Interviewer: The target is a response regulator transcription factor from Chloroflexota: MSEAGRVRVLIVDDNALFREGLAALLSQRPDIAVVGSAASGEEAVRRAPVLRPHVVLMDVAMAGIGGVEATRRLLAAYPSAAVCMLTVSEQESDLFAAVRAGARGYLLKSVCLADLARAIHTLAKGGALVTPHLARELLTAFQRLSAPVAESGTERLTARERQILGLVGRGLSNQDIAARLCITENTVKVHLRNILDKLHVHSRAHAAAIAARAGLTGPIRPLDKNTAEGQPPT

The starting minibinder is: SFDDMIDELDDLLFELENVDEEDEEYVEILEEVVEELEELIDEIEEKIKEKNTEKYRDRLIVFKVIYKSFKTDLEERQ

Here is the predicted structure of the unmutated complex.
């Protein structure tokens, strides 16, 4: 952390309007110093050791080496920086690679200025910013859903259990399932535990895969009291 | 097992994603997430002592970033 109390920020984005606009907005804050900007990952890698930023706001989708490779190279050349990835979409394909490259934050470009400033300070203090959704995406990289399912076992489930398993396969939360079926969330949890036991699986993801293979997750109508957004069957 | 720990963490994160951050339940689930991450990190560190491969080191990096994020969130909520 800077002894002057200002966090030194490097902005990296190949969109000039966004880069210049963000620099202007952040520069209005007394607690943040924008020490530079770069239009490419290559430029960022060259300049970070000279600019010595505490935090680098790195665009994910850039031409050239891109944000992920730039993060890896930047931290190899200047390990003291904290890198926060910025993206236009929650569904960026390189999330795992960015974290492995050393990124400690992941934010949407739509983030409001106050939240971005808070994130910058958290990162400067050695923290990290990963949402529950991003964390789950990262765990998917450690799981394999290719294990053979020689027998689904869903015939051992009660009608209610098959109904709940189908909704799990469609991606509904326990809260959504409870509301849909007019039961408590705790009751859903009990049913799900019993389902996992009967199917001899250990996770919701495995149960969802079984539901899809058993044909329980068919196409879903638009949301109403008894339906929710669904996943296509596989 | 390690796969069982990953599955449990995934379930907890799913619940955390779907609970209102202002609910008392959010903090309770967040505590469980942090505890599970601590166990996973300890397990990976033990495996590195046995067989220090790049794969295990890469996994440790990812889990420590995740842990740091949720631990910080928990500490700020006290």
């Amino acid at each position: 952390m800077s002894e002057a109390g200002r966090v030194r920020v490097l902005i990296v984005d190949d969109n000039a309007l966004f880069r210049e606009g963000l620099a202007a907005l952040l520069s209005q804050r007394p607690d943040i110093a924008v020490v530079g900007s770069a239009a490419s990952g290559e430029e960022a890698v060259r300049r970070a050791p000279v600019l010595r930023p505490h935090v680098v706001l790195m665009d994910v989708a850039m031409a050239g080496i891109g944000g992920v490779e730039a993060t890896r190279r930047l931290l190899a050349a200047y390990p003291s920086a904290a890198v926060c990835m910025l993206t236009v979409s929650e569904q960026e394909s390189d999330l795992f690679a960015a974290v492995r490259a050393g990124a400690r934050g992941y934010l949407l470009k739509s983030v409001c200025l106050a939240d971005l400033a808070r994130a910058i300070h958290t990162l400067a203090k050695g923290g990290a910013l990963v949402t529950p959704h991003l964390a789950r995406e990262l765990l998917t990289a450690f799981q394999r859903l290719s294990a053979p399912v020689a027998e689904s076992g869903t015939e051992r489930l009660t009608a209610r259990e098959r109904q709940i398993l189908g909704l799990v396969g469609r991606g509904l939360s326990n809260q959504d399932i409870a509301a849909r079926l007019c039961i408590t969330e705790n009751t859903v949890k009990v049913h799900l535990r019993n389902i996992l036991d009967k199917l001899h699986v250990h996770s919701r993801a495995h149960a969802a895969a079984i539901a899809a293979r058993a044909g329980l997750t068919g196409p879903i109508r638009p949301l109403d009291k008894n339906t929710a957004e669904g996943q296509p069957p596989t | 097992s390690f796969d069982d720990m990953i599955d449990e963490l995934d379930d907890l994160l799913f619940e955390l994603e779907n609970v209102d951050e202002e609910d008392e339940e959010y903090v309770e689930i967040l505590e469980e997430v942090v505890e599970e991450l601590e166990e996973l990190i300890d397990e990976i560190e033990e495996k590195i002592k046995e067989k220090n491969t790049e794969k295990y080191r890469d996994r440790l990096i990812v889990f420590k970033v995740i842990y740091k994020s949720f631990k910080t969130d928990l500490e700020e909520r006290q």

Designer: Every structure and binding outcome here comes from computation, not experiment.

Interviewer: In which direction does changing the binder's phenylalanine 14 to methionine push binding?

Designer: Nowhere; predicted binding stays put, and the starting design remains the reference. Phe14 lies against target Arg136, Ser173 and Arg204. Methionine keeps only Arg136, suggesting that the other contacts contribute little.

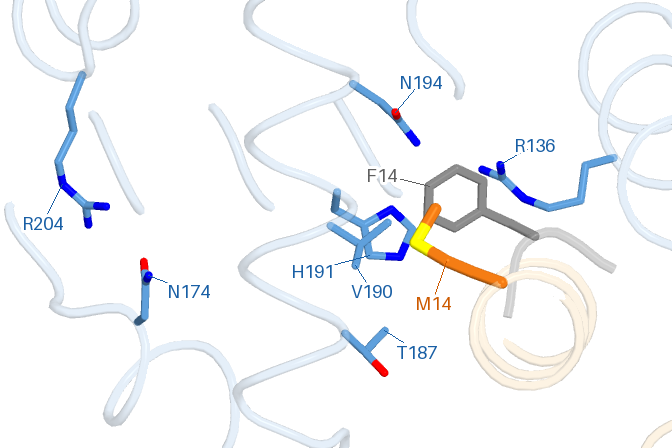
Phenylalanine 14 to methionine, with the old side chain gray, the new one orange and target residues, including Arg136 and Arg204, blue. Each close-up shows one of several predicted models, with close polar atoms joined by dashes; the text follows the consensus of the predictions, so the two can differ.

Interviewer: Tell me whether isoleucine 6 to valine, aspartate 7 to threonine and glutamate 25 to leucine together affect binding.

Designer: They aren't predicted to, so none is kept. The smaller Val6 still reaches target Gln143. Position 7 trades a hydrogen bond to Gln143 and contact with target His202 for contact with target Arg160. Neither residue at 25 steadily touches the target.

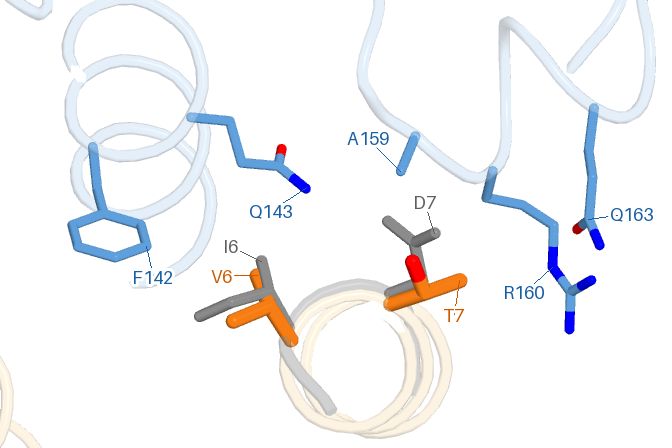
Isoleucine 6 to valine and aspartate 7 to threonine near target Gln143 and Arg160, with the old binder laid onto the new pose.

Interviewer: Could aspartate 11 to asparagine, leucine 13 to threonine and phenylalanine 63 to glutamine weaken the interaction?

Designer: Yes, the predicted weakening is large. In the reference, Leu13 meets target Ala135, Arg136 and Leu139, Phe63 meets Leu139 and Phe142, and Asp11 only grazes Arg204. Polar replacements may spoil that largely hydrophobic patch, but the variant cannot be placed reliably, and no edit can be singled out.

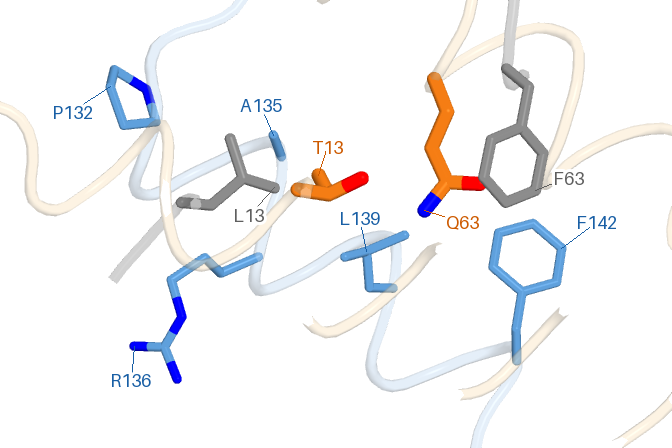
Leucine 13 to threonine and phenylalanine 63 to glutamine near target Leu139 and Phe142, with the variant laid onto the earlier pose.

Interviewer: How should a variant with aspartate 7 to glutamate, glutamate 17 to alanine and phenylalanine 70 to histidine rank?

Designer: Below the reference in predicted binding. Ala17 loses glutamate's salt bridge to target Arg136 and hydrogen bond to His133. Glu7 has no steady partner, and His70 keeps target Pro132 but loses Ala135. Binder Phe63 also leaves target Phe142. Any of these losses could contribute.

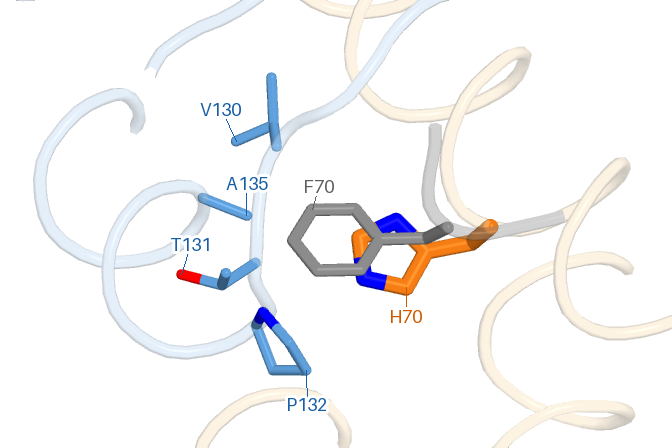
Phenylalanine 70 to histidine beside target Pro132 and Ala135.

Interviewer: Imagine a binder differing from the reference only by isoleucine 66 to leucine. How would its affinity compare?

Designer: Predicted affinity is comparable, so isoleucine stays. Ile66 touches target Leu138, whereas leucine touches Val130 and Ala135. One hydrophobic fit apparently substitutes for another.

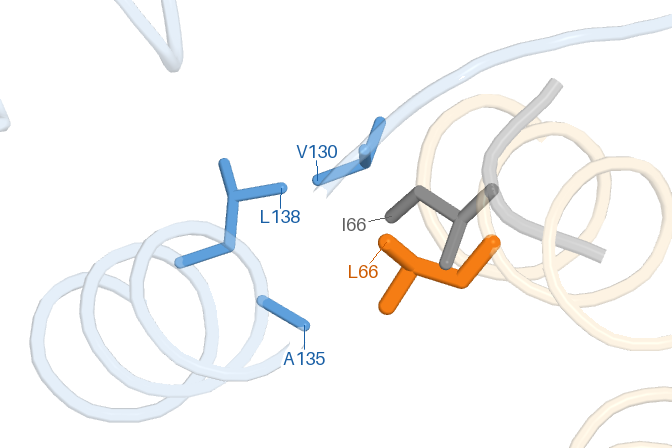
Isoleucine 66 to leucine among target Val130, Ala135 and Leu138.

Interviewer: In which direction does phenylalanine 63 to leucine push binding?

Designer: Upward in the predictions, making this variant the reference. Leu63 keeps target Phe142 and gives up Leu139. Meanwhile, binder Phe2 gains contact with Phe142, and binder Arg59 hydrogen-bonds to its backbone. The smaller side chain may let its neighbors settle around that ring.

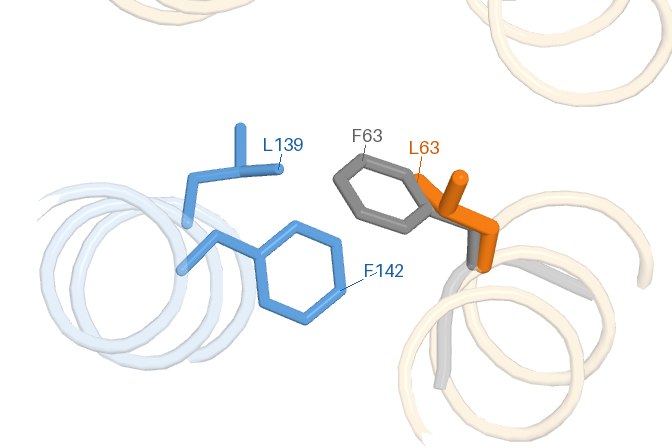
Phenylalanine 63 to leucine beside target Leu139 and Phe142, with the old binder laid onto the new pose.

Interviewer: Tell me whether aspartate 58 to glutamine, arginine 59 to leucine and valine 65 to leucine affect binding.

Designer: They don't appear to in the predictions, and the reference stands. Gln58 still touches target Arg100 but loses the salt bridge, while Leu59 loses hydrogen bonds to target Phe142 and Ser146. Leu65 reaches beyond target Val99 to Arg104, Ala128 and Val130. Added packing may offset the polar losses.

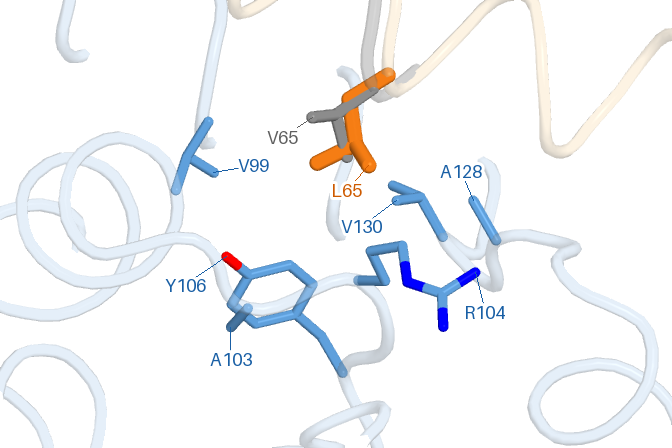
Valine 65 to leucine among target Val99, Arg104, Ala128 and Val130.

Interviewer: Could valine 62 to alanine, phenylalanine 70 to tyrosine and glutamate 76 to glycine weaken the interaction?

Designer: Yes, they are expected to. Ala62 keeps target Phe96 and Val99 but falls short of Leu138 and Phe142, plausibly leaving a hydrophobic gap. Tyr70 adds hydrogen bonds to the target backbone at Val130 and Thr131. Glu76 hardly touches the target, though glycine could loosen the helix. Their separate effects are unresolved.

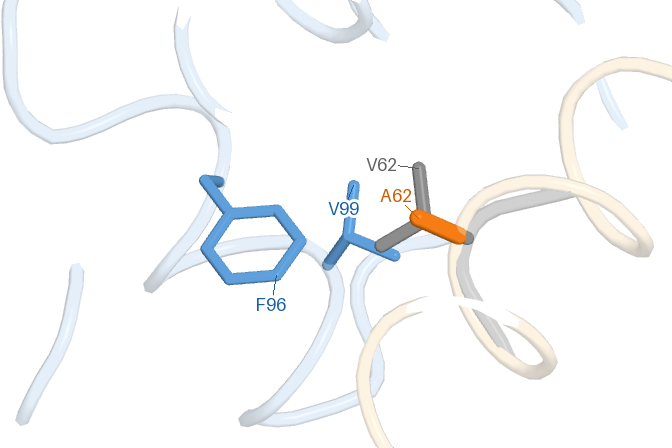
Valine 62 to alanine beside target Phe96 and Val99, with the old binder laid onto the new pose.

Interviewer: How should aspartate 7 to leucine, phenylalanine 14 to threonine and glutamate 21 to aspartate rank together?

Designer: Level with the reference in modelled binding, so they aren't kept. Leu7 exchanges the hydrogen bond to target Gln143 for contact with Ala159 and Arg160. Thr14 hydrogen-bonds to target Arg136 and touches Val190 and His191, while loop position 21 has no steady partner. This edge seems to accept different arrangements.

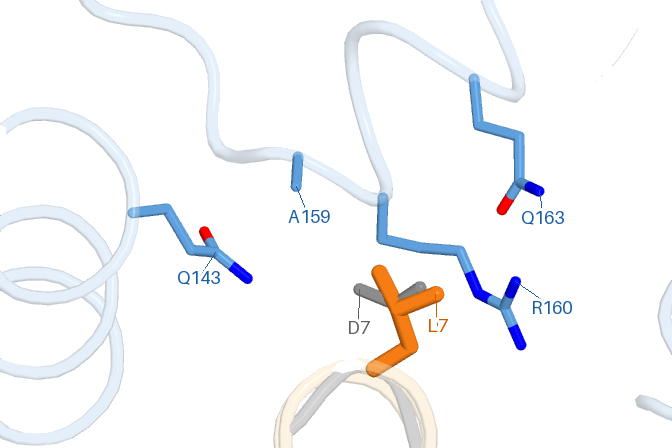
Aspartate 7 to leucine near target Gln143, Ala159 and Arg160, with the old binder laid onto the new pose.

Interviewer: Imagine the reference with aspartate 3 to methionine, arginine 59 to glutamine and valine 62 to isoleucine. How would its affinity compare?

Designer: Computed affinity is roughly unchanged, and the reference stays. Position 3 only brushes the target either way. Gln59 keeps the hydrogen bond to target Ser146 and reaches Leu145, but loses the bond to Phe142's backbone. Ile62 retains target Phe96, Leu138 and Phe142 while dropping Val99. These exchanges may balance.

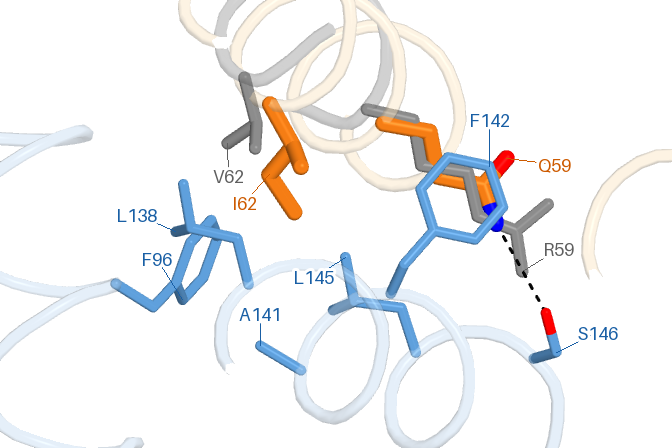
Arginine 59 to glutamine and valine 62 to isoleucine near target Phe96, Phe142 and Leu145, with the old binder laid onto the new pose.

Interviewer: In which direction does arginine 59 to serine push binding?

Designer: Neither way, by prediction, so arginine stays. Serine still touches target Phe142 but loses the hydrogen bonds to its backbone and to Ser146. Binder Ile6 and Ile44 gain contact with Phe142 as Val62 loses it. Those bonds seem dispensable, or replaceable by nearby packing.

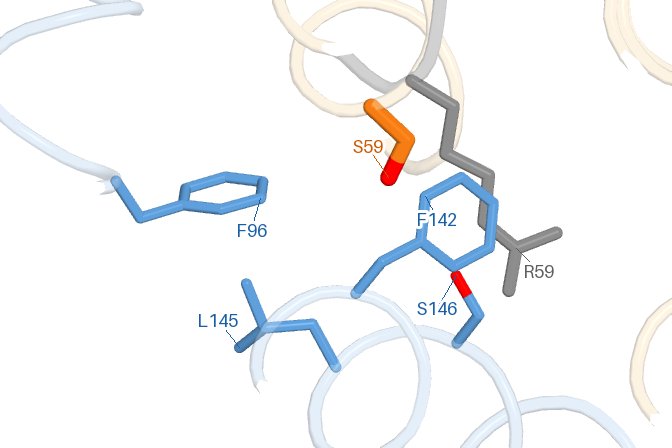
Arginine 59 to serine beside target Phe142 and Ser146.

Interviewer: Tell me whether aspartate 7 to asparagine, leucine 37 to alanine and isoleucine 48 to leucine affect binding.

Designer: They seem to: predicted binding weakens sharply, with no reliable placement on the target. Asp7 hydrogen-bonds to target Gln143, but other variants lose that bond harmlessly, and Leu37 and Ile48 have no steady target partners. The contacts don't explain this; disturbed packing inside the binder is one possibility.

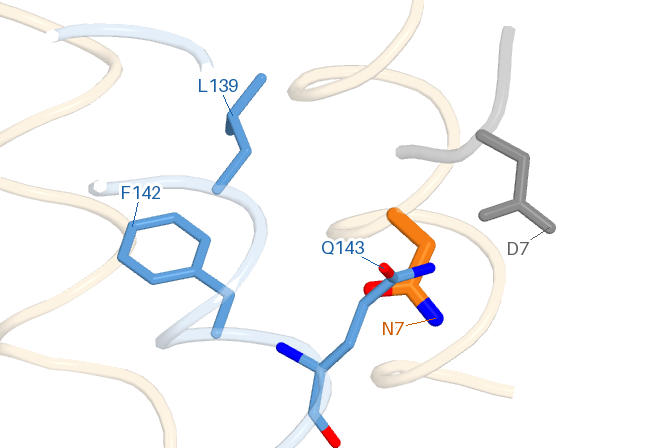
Aspartate 7 to asparagine near target Gln143, with the variant laid onto the earlier pose.

Interviewer: Could phenylalanine 14 to tyrosine, leucine 16 to threonine and arginine 59 to tyrosine weaken the interaction?

Designer: Yes, weaker binding is predicted. Tyr14 still meets target Arg136, and Thr16 still meets Pro132. Tyr59 loses the bond to target Phe142's backbone, a loss tolerated before. Elsewhere, binder Ile6 leaves target Leu139, and binder Ser69 loses its hydrogen bond to target Ala128. These indirect changes may matter, but the cause is unclear.

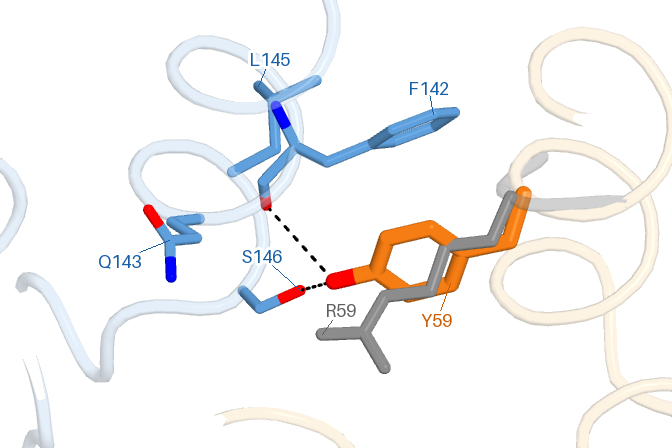
Arginine 59 to tyrosine beside target Phe142 and Ser146.

Interviewer: How should a variant with arginine 59 to glutamine, valine 62 to isoleucine and phenylalanine 70 to tyrosine rank?

Designer: Above the reference in predicted binding, so all three edits carry forward. Gln59 preserves arginine's hydrogen bonds and adds target Leu145, while Ile62 trades target Val99 for Ala141. Tyr70 leaves target Ala135 but keeps Pro132 and, now bearing a hydroxyl, bonds to the backbone of Val130 and Thr131.

Gln59 and Ile62 bring no gain alongside Met3, and Tyr70 appears in a poorer variant with Ala62 and Gly76. The benefit may therefore depend on the combination.

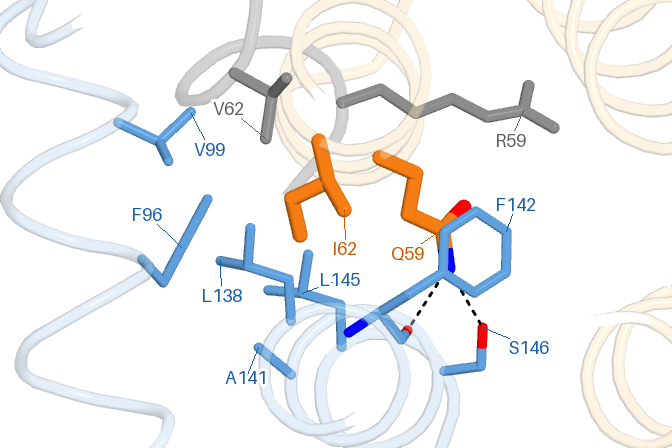
Arginine 59 to glutamine and valine 62 to isoleucine among target Phe96, Ala141, Phe142 and Leu145.

Interviewer: Imagine this reference with isoleucine 44 to phenylalanine, lysine 55 to valine and isoleucine 66 to proline. How would its affinity compare?

Designer: Predicted affinity is lower, and the binder shifts. Phe44 keeps target Phe142, Val55 loses target Leu145, and Pro66 keeps target Leu138 but loses Ala135. Binder Ser69 and Tyr70 stop packing against target Val130 and Pro132, respectively. Proline may distort this binding helix, though its effect isn't isolated.

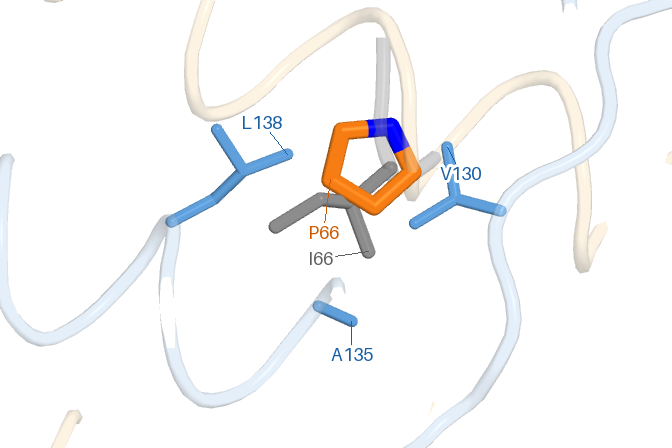
Isoleucine 66 to proline near target Val130, Ala135 and Leu138, with the old binder laid onto the new pose.

Interviewer: In which direction does aspartate 58 to tyrosine push binding?

Designer: Steeply downward in the predictions. Tyrosine still touches target Phe96 and Arg100, but a hydrogen bond replaces the salt bridge to Arg100. Binder Ile44 and Ile61 also lose target Phe142 and Val99, respectively. The Gln58 variant holds level without that bridge, albeit with other edits, so tyrosine's bulk may matter as well as the lost charge.

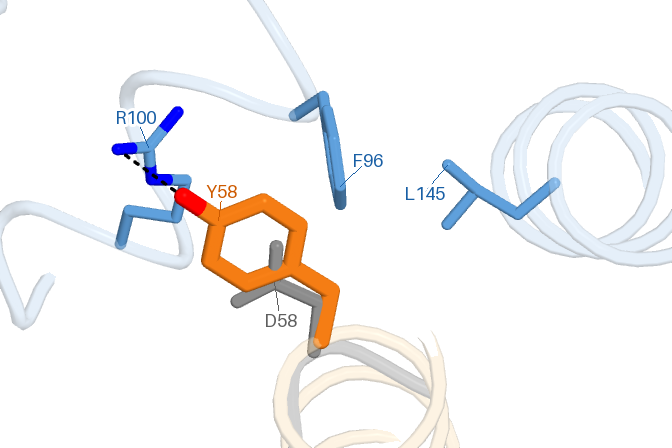
Aspartate 58 to tyrosine beside target Phe96, Arg100 and Leu145.

Interviewer: Which design comes out best overall?

Designer: The one combining phenylalanine 63 to leucine, arginine 59 to glutamine, valine 62 to isoleucine and phenylalanine 70 to tyrosine. It is predicted to bind better than the start, with a confidently modelled interface.

Its sequence is: SFDDMIDELDDLLFELENVDEEDEEYVEILEEVVEELEELIDEIEEKIKEKNTEKYRDQLIILKVIYKSYKTDLEERQ

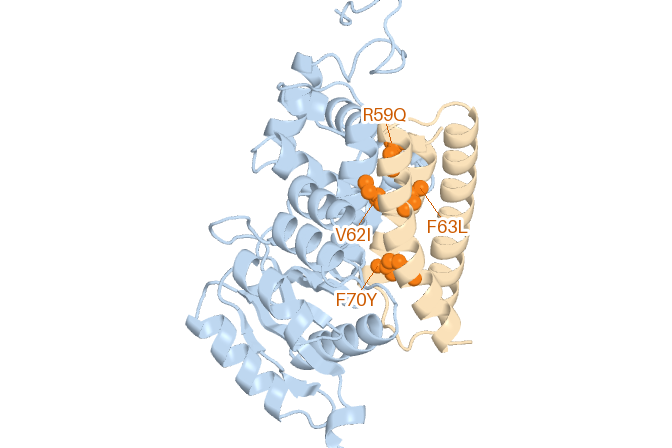
The whole final complex, with the target pale blue, the binder pale orange and side chains that differ from the start as orange spheres.

Interviewer: What does this target want from a binder?

Designer: The predictions favor aliphatic side chains along the binder's third helix. Ile62, Leu63, Val65 and Ile66 cover the target's hydrophobic surface around Phe96, Val99, Leu138 and Phe142, with leucine preferred to phenylalanine at 63. Polar groups flank them. At one end, binder Asp58 pairs with target Arg100, and Gln59 bonds to target Phe142 and Ser146. At the other, binder Lys68, Ser69 and Tyr70 bond to the backbone of the target loop spanning Gly126 to Thr131.

On the first helix, the favored design has hydrophobic Ile6, Leu9 and Leu13, with acidic Asp10 and Glu17 facing target Arg136. Binder positions 7, 14 and 59 tolerate varied chemistry.

The clearest thing to avoid is tyrosine at 58. Less certainly, because those edits come in groups, the predictions discourage polar residues at 13, 16 and 63, alanine at 17, 37 and 62, histidine at 70 and proline at 66.